# Reading a minibinder interface on a PHP domain protein

A leucine juts from an arginine-rich helix near the C-terminus of the target, a PHP domain-containing protein from a Chloroflexota bacterium. The helices of an 88-residue minibinder close around it.

Target sequence: MARVDLHLHTEYSKDSMSRLADVAARARMAGLTHLAVTDHNTIEGARRMQDVSSLPVIVGEEIMTAEGELIGLFLKEPVPPGMSASDTVRAIRQQGGLVYLPHPRDPYRHGLSAAGLAQVRDEVDIIEVFNSRCLRPSSNAEALALSASMRAARSAASDAHTLREIGRSFVEGSDFQDGAGLLRCLAAGQMTQRRSSPSIHLLSRVAALRHRLGGRPGAS

Starting binder: EISVPDLFYMFLDEVEKFLFKNYDKFKNLLKDLFKVIDEFLDNIDDDDDDDDDADKIMIKLMKKILDFMEDFLKNGGDDDGRGLFRRR

In silico complex, binder last:
């Protein structure tokens, strides 16, 4: 039985201060069986997590494309930001990765635009139907409605930027060791869906401010 | 009209400006802000809500942060002010 939160950030994201060791410990305490790390525009947090975590690590990246954000999962190499949604999907797939569509109907986030989605709609492997950081429940309801017209598997995820958020939302399903197994886990999985307090958005602003001022979370 | 989430993000922009302007002036500014946030996090309701309930929570948070910032501006730069910590 697997429990997976496929969308979370670490100190390797500009808007998070969560240290890798603390993320790994919190994921274990939350009962997660796999640790997906999806920092903004880098896989370095995920790579470093492989040295720290007792849980299997899914190497991921939340990539800012020209048309909004996409997540790549099971990556071997970083995917550069700024490419079209189509080229970004190609780069993910060339590595054998899965394409994950985060917060697609949240107007206050950088979800993929209608134009971007039109480019890649049939190539999305996983759609995030619930994101714990959405300020309004209707954003999640609209994501679920969108998923009804897509072949993608459904995910509920925390989008954690702090330790307290880790595992607030997740999917429980069959155990897996690869992308195909993950898709089977999600297809028949049960979702836990909990929204986070809006105050965690302020914490992301504080983290971003510290990064701009040259302050950084510890590297070690 | 401006939606509550729009107002909330505009408010966060102003809080960020406030923090940037006062960051180096007071050692405990961020510590005290985190305490306010932590107290608010402990009161979050995990149950179902609609957009109106979510909006009310955002408004409550903005009021609490405004009170924090107002108190800081009146008393935060003076260790013996009337603030939460000390008085002379």
């Amino acid at each position: 039985m697997a429990r997976v939160d496929l969308h979370l950030h670490t100190e390797y994201s500009k808007d998070s201060m969560s240290r890798l060791a603390d993320v790994a410990a919190r994921a274990r305490m939350a009962g997660l069986t796999h640790l997906a790390v999806t920092d903004h525009n880098t896989i370095e947090g995920a790579r470093r997590m492989q040295d720290v975590s007792s849980l299997p690590v899914i190497v991921g990246e939340e990539i800012m494309t020209a048309e909004g954000e996409l997540i790549g999962l099971f990556l071997k190499e970083p995917v550069p930001p700024g490419m079209s949604a189509s080229d970004t999907v190609r780069a993910i797939r060339q590595q054998g990765g899965l394409v994950y569509l985060p917060h697609p109907r949240d107007p206050y986030r950088h979800g993929l635009s209608a134009a971007g989605l039109a480019q890649v709609r049939d190539e999305v492997d996983i759609i995030e139907v619930f994101n714990s950081r959405c300020l309004r429940p209707s954003s999640n309801a609209e994501a679920l409605a969108l998923s009804a017209s897509m072949r993608a598997a459904r995910s509920a995820a925390s989008d954690a930027h702090t330790l307290r958020e880790i595992g607030r939302s997740f999917v429980e399903g069959s155990d897996f060791q690869d992308g195909a197994g993950l898709l089977r886990c999600l297809a028949a999985g049960q979702m836990t869906q909990r929204r986070s307090s809006p105050s965690i958005h302020l914490l992301s602003r504080v983290a971003a401010l510290r990064h701009r001022l040259g302050g950084r979370p510890g590297a070690s | 009209e401006i939606s509550v989430p729009d107002l909330f993000y505009m408010f966060l922009d102003e809080v960020e400006k406030f923090l940037f302007k006062n960051y180096d002036k007071f050692k405990n500014l961020l510590k005290d802000l985190f305490k306010v946030i932590d107290e608010f996090l402990d009161n979050i309701d995990d149950d179902d809500d609609d957009d109106d309930d979510a909006d009310k929570i955002m408004i409550k948070l903005m009021k609490k942060i405004l009170d924090f910032m107002e108190d800081f501006l009146k008393n935060g730069g003076d260790d013996d002010g009337r603030g939460l910590f000390r008085r002379r």

All structures and outcomes here are computed rather than measured, with each effect judged by comparing predicted interfaces. Every variant is built on the current lead, the best design up to that point.

## 1. M58Y

Q: Met58, in the binder's third helix, rests against the target's Leu135 and Pro198. What does M58Y do?

A: The modelled interface deteriorates sharply, and the binder can no longer be placed reliably. A rigid aromatic ring probably cannot fit where flexible methionine does.

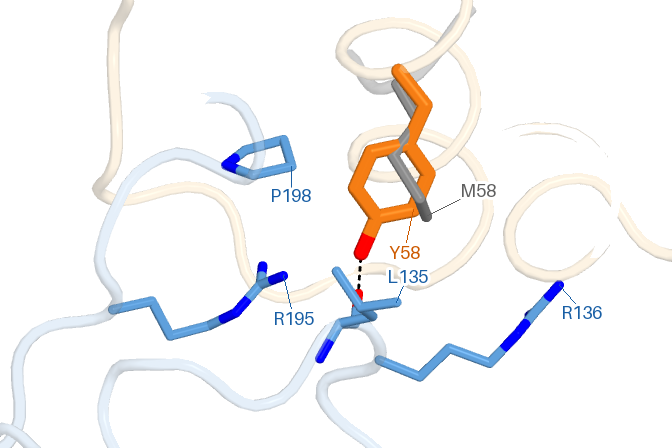
M58Y, with the old side chain in gray, the new one in orange, and target residues Leu135, Arg136, Arg195 and Pro198 in blue. Only one of the repeated predictions is pictured each time, with dashes for its possible hydrogen bonds; the text follows the consensus of the predictions, so the two can differ.

## 2. D51Y

Q: Binder Asp51, in helix 3, touches target Arg136 and hydrogen-bonds to the side chain and backbone of Ser138. How does D51Y fare?

A: The modelled interaction gets weaker. Tyr51 instead lies against target Arg195 and makes a backbone hydrogen bond with it, apparently a poor trade for the bonds to Ser138.

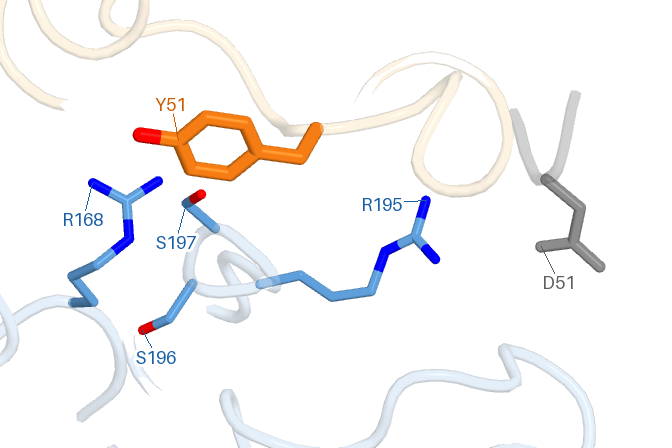
D51Y near target Arg168, Arg195, Ser196 and Ser197, with the old binder overlaid on the new pose.

## 3. V15M/D51F

Q: V15M/D51F changes the binder's Val15, a helix 1 contact of target Leu202, along with Asp51, the partner of target Ser138. What follows?

A: The pair is expected to hurt badly, and no trustworthy pose emerges. Phenylalanine cannot reproduce aspartate's hydrogen bonds and methionine may crowd Leu202, but their effects cannot be separated.

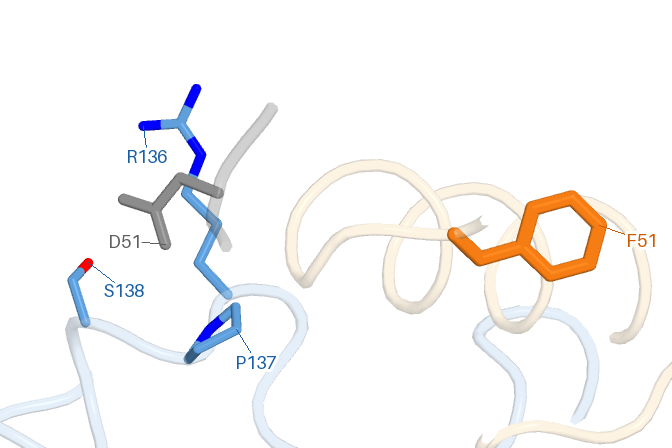
D51F near target Arg136, Pro137 and Ser138, with the variant overlaid on the earlier pose.

## 4. D51Q

Q: D51Q puts a longer, neutral polar side chain where the binder meets target Arg136 and Ser138. What is the effect?

A: The modelled interaction gets much weaker. Gln51 finds no lasting partner, and the salt bridges from binder Asp49 to target Arg195 and binder Asp55 to target Arg136 disappear. The site seems to need aspartate's short reach and negative charge.

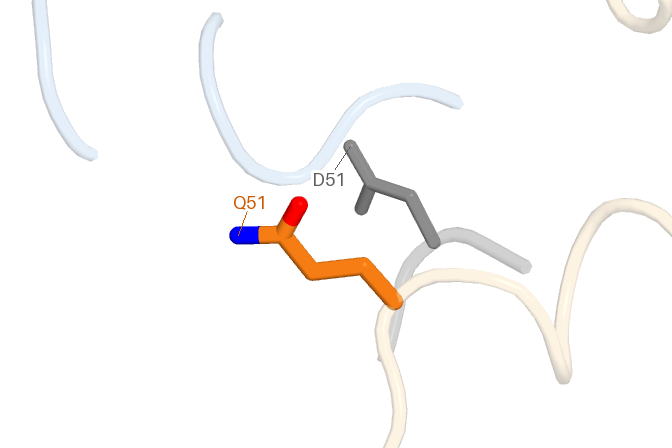
D51Q, with the old binder overlaid on the new pose and no target residue close enough to draw.

## 5. I65Y

Q: The binder's Ile65 reaches target Leu202 from helix 3. What happens with I65Y?

A: There is a large deterioration in the modelled interface. Tyr65 does not settle against the target, and binder Val15 and Leu33 also lose Leu202. The bulky ring likely disturbs the whole hydrophobic cluster.

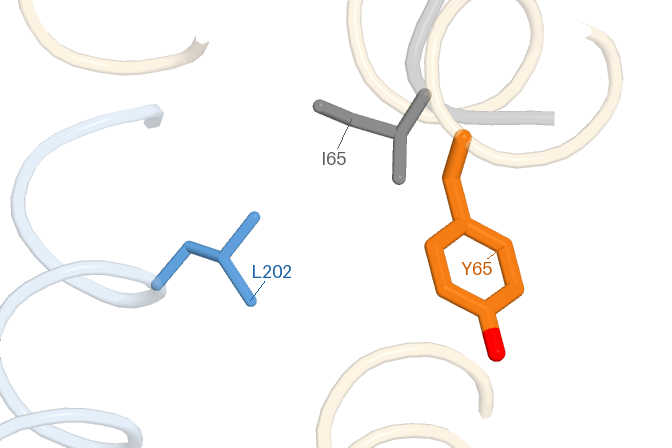
I65Y beside target Leu202.

## 6. L61F

Q: Binder Leu61, also in helix 3, lies against target Pro198 and Ser199. What does L61F bring?

A: The modelled interaction gets stronger, and this variant replaces the starting design as the current lead. Phe61 keeps Ser199 and exchanges Pro198 for Leu202, suggesting that its ring fills spare room beside that leucine.

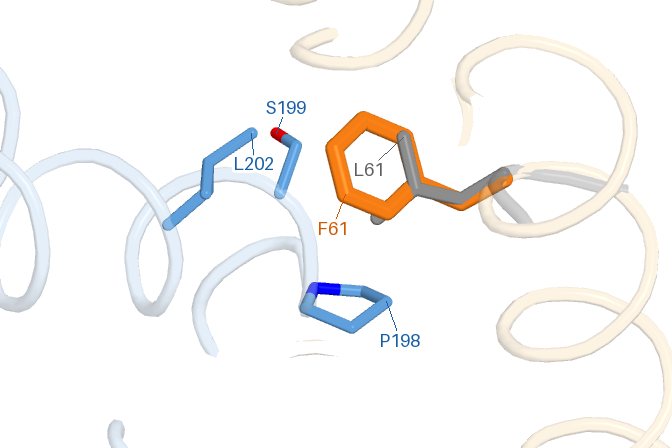
L61F with target Pro198, Ser199 and Leu202.

## 7. L12A

Q: In binder helix 1, Leu12 nestles among target His201, Leu202 and Arg205. How does L12A compare with the current lead?

A: It is expected to hurt severely, leaving the binder's position uncertain. Alanine's methyl group presumably leaves a cavity in the middle of the interface.

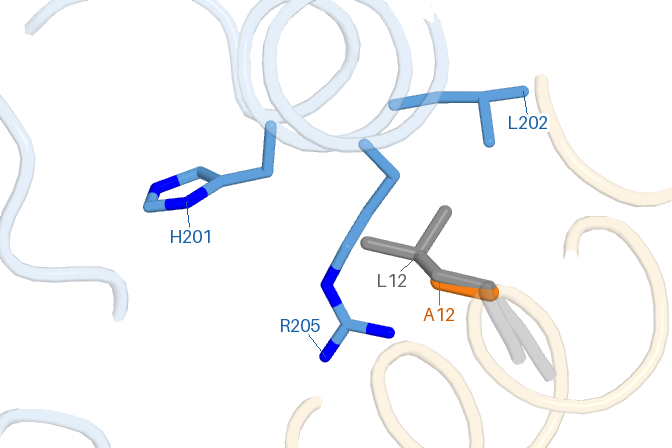
L12A with target His201, Leu202 and Arg205.

## 8. L33V

Q: Binder Leu33 touches target Leu202 from helix 2. What comes of L33V?

A: The modelled interface deteriorates greatly. Val33 makes no consistent contact, and binder Phe34 and Ile37 lose target Leu203. Valine is shorter and less suited to helices, so it may both miss Leu202 and shift helix 2.

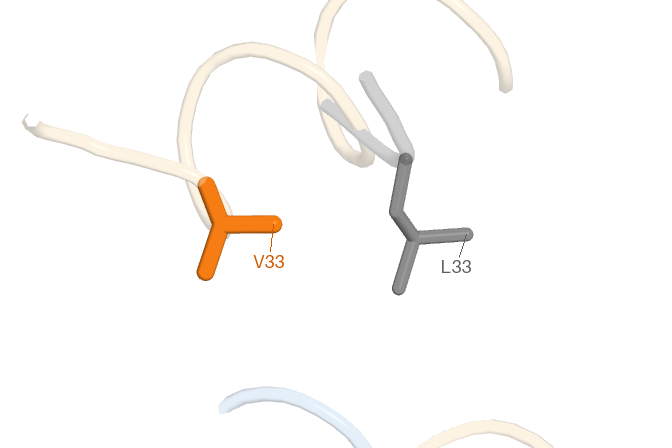
L33V, with the old binder overlaid on the new pose and no target residue within drawing range.

## 9. D46E/D51G

Q: The binder's loop residue Asp46 forms a salt bridge with target Arg168, while Asp51 engages target Arg136 and Ser138. What does D46E/D51G do?

A: A much weaker modelled interaction results. Neither new residue holds on to the target, and binder Asp55 loses its bridge to Arg136. Damage from removing Asp51 would fit the earlier variants, though this pair does not isolate it.

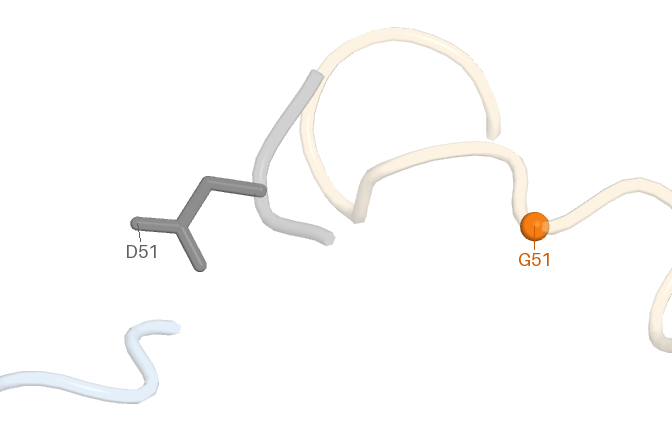
D51G, with the old binder overlaid on the new pose and no target residue near enough to show.

## 10. V4I/I44K

Q: Binder Val4, in helix 1, grazes target Arg136, and binder Ile44, in a loop, leans on target Ser197. How does V4I/I44K turn out?

A: The modelled interaction weakens. Neither replacement keeps a stable contact. Lysine may be unwelcome near so many target arginines, but either mutation could be responsible.

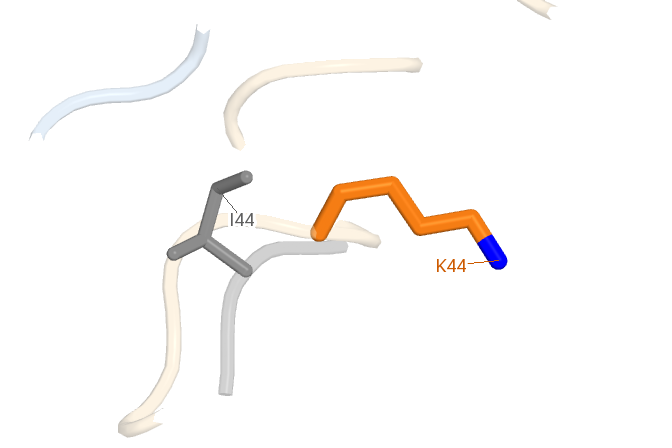
I44K, with the old binder overlaid on the new pose and no target residue close enough to appear.

## 11. Y9F/D46E

Q: Tyr9, in binder helix 1, contacts target Tyr108 and Leu135, and binder Asp46 pairs with target Arg168. What is expected of Y9F/D46E?

A: The modelled interface is about as good as before, so the current lead stays. Phe9 keeps the tyrosine's partners and adds target His201, while Glu46 loses the salt bridge. The hydroxyl and the bridge both look dispensable, unless opposing effects cancel.

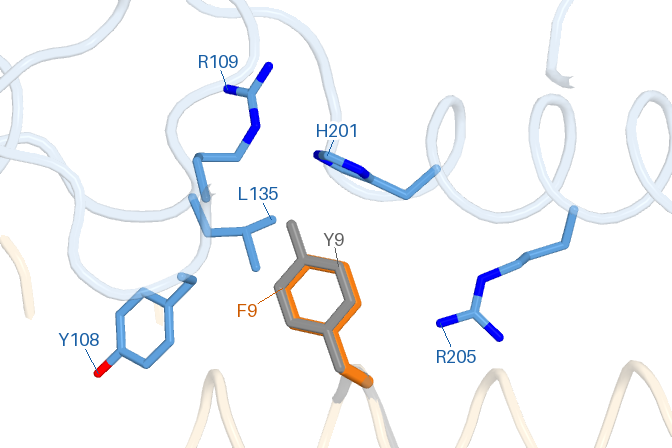
Y9F among target Tyr108, Arg109, Leu135, His201 and Arg205.

## 12. Y9M/A54M

Q: Y9M/A54M replaces the same tyrosine and the binder's Ala54, in helix 3, which skims target Leu135, Arg136, Pro137 and Arg195. What is the result?

A: Predicted binding hardly changes, and the pair is not kept. Met9 still meets target Tyr108 and Leu135, and Met54 reaches Arg195 and Pro198. Binder Phe8 and Leu12 lose target His201 and Arg205, respectively, perhaps offsetting the gains.

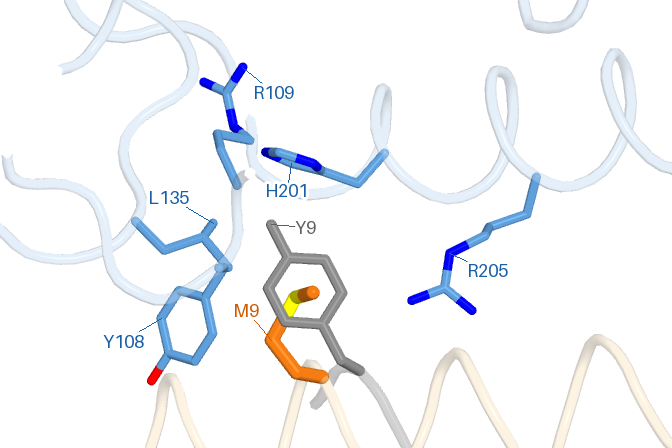
Y9M among target Tyr108, Arg109, Leu135, His201 and Arg205.

## 13. F34L/D49L

Q: In the current lead, Phe34 of helix 2 sits against target Leu203, and loop residue Asp49 only brushes target Pro137. What does F34L/D49L change?

A: The modelled interaction stays about level, and neither mutation is carried forward. Leu34 lightly touches Leu203, as Leu49 does target Pro137 and Arg195. Neither original side chain appears essential.

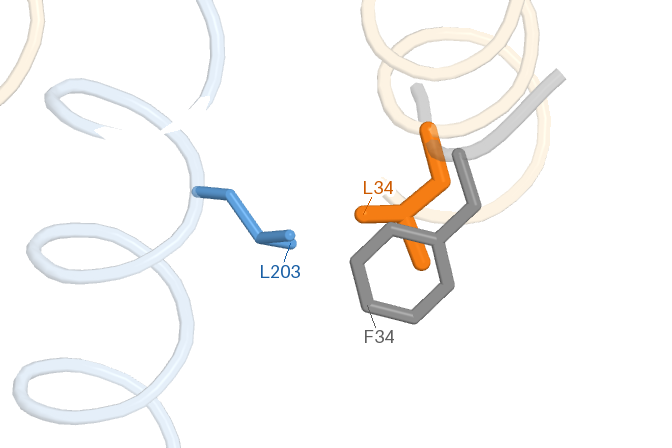
F34L beside target Leu203.

## 14. L41I

Q: Leu41, in binder helix 2, lies against target Arg164. How does L41I perform?

A: It is expected to make little difference, leaving the current lead in place. Ile41 retains Arg164 and adds target Ser199, so these similarly sized hydrophobic residues seem interchangeable here.

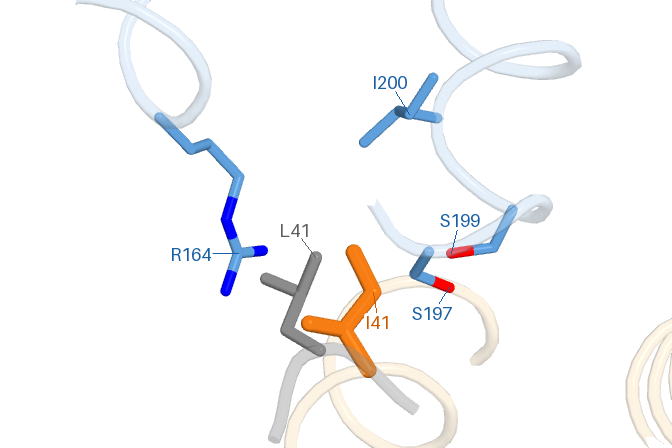
L41I with target Arg164, Ser197, Ser199 and Ile200.

## 15. L41I/D48V

Q: L41I/D48V combines that swap beside target Arg164 with a mutation of binder Asp48, a loop residue with no regular target partner. What happens?

A: The modelled interface improves, and both mutations join L61F in the current lead. Ile41 still meets Arg164, Val48 grazes target Pro137 and Arg195, and binder Asp46 gains a backbone hydrogen bond with Arg195. Since L41I alone was neutral, D48V appears to make the difference, by itself or with Ile41, perhaps by repositioning the loop.

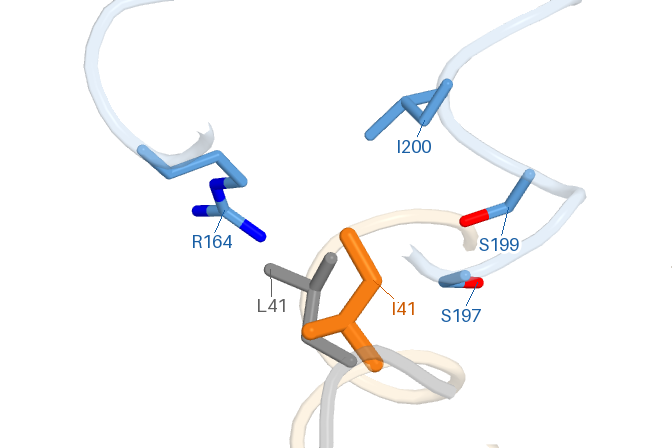
L41I in the paired variant, with target Arg164, Ser197, Ser199 and Ile200.

## 16. A54Y

Q: The binder's Ala54 now rests on target Pro137. What does A54Y do?

A: This mutation is expected to hurt and is not kept. Tyr54 touches target Leu135, Pro137 and Pro198 and hydrogen-bonds to the Ser196 backbone. However, binder Leu30 and Leu33 lose target Val206 and Leu202, respectively, and binder Asp46 loses its bond to Arg195. The ring may win local contacts by displacing the binder elsewhere.

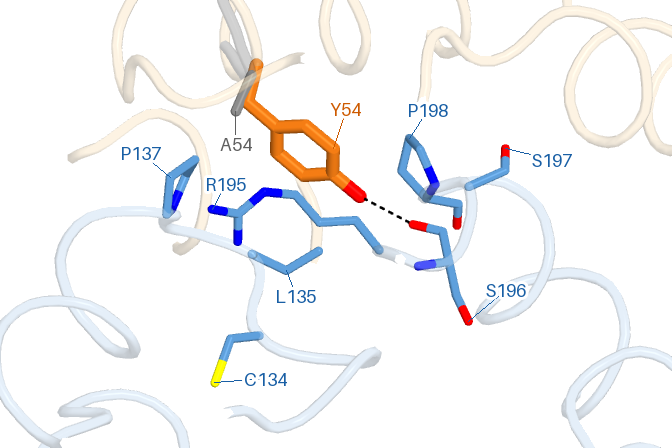
A54Y with target residues including Leu135, Pro137, Ser196 and Pro198.

## What the target wants

The best design overall carries L41I/D48V/L61F, and its confidently modelled interface is much improved over the start.

Final binder: EISVPDLFYMFLDEVEKFLFKNYDKFKNLLKDLFKVIDEFIDNIDDDVDDDDDADKIMIKFMKKILDFMEDFLKNGGDDDGRGLFRRR

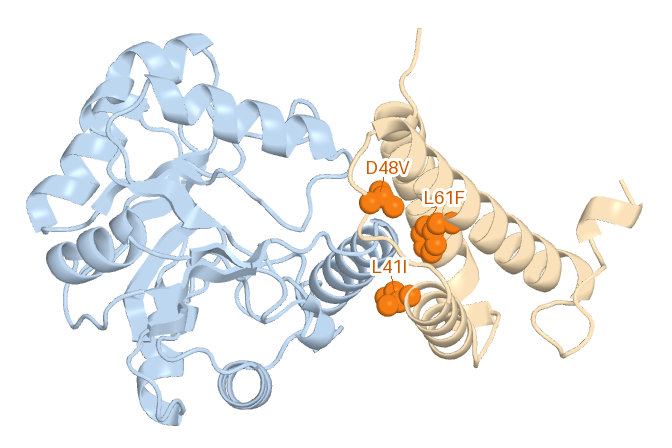
The final complex, with the target in pale blue, the binder in pale orange and the side chains that differ from the start as orange spheres.

The predictions favor a closely fitted hydrophobic collar around target Leu202, formed by binder Leu12, Val15, Leu33, Ile37, Phe61 and Ile65. They prefer leucine's reach at 12 and 33 and phenylalanine at 61. Nearby, flexible Met58 suits target Leu135 and Pro198.

Around this core, the models favor aspartate at binder position 51, hydrogen-bonded to target Ser138. Binder Asp13, Glu16, Asp38 and Asp55 pair with target arginines, although none was mutated. Acidity is not needed everywhere, since the best design has valine at 48, and positions 9, 34 and 41 appear to accept other hydrophobic residues.

The predictions argue against shrinking binder Leu12 or Leu33, replacing Asp51, or putting tyrosine at 54, 58 or 65.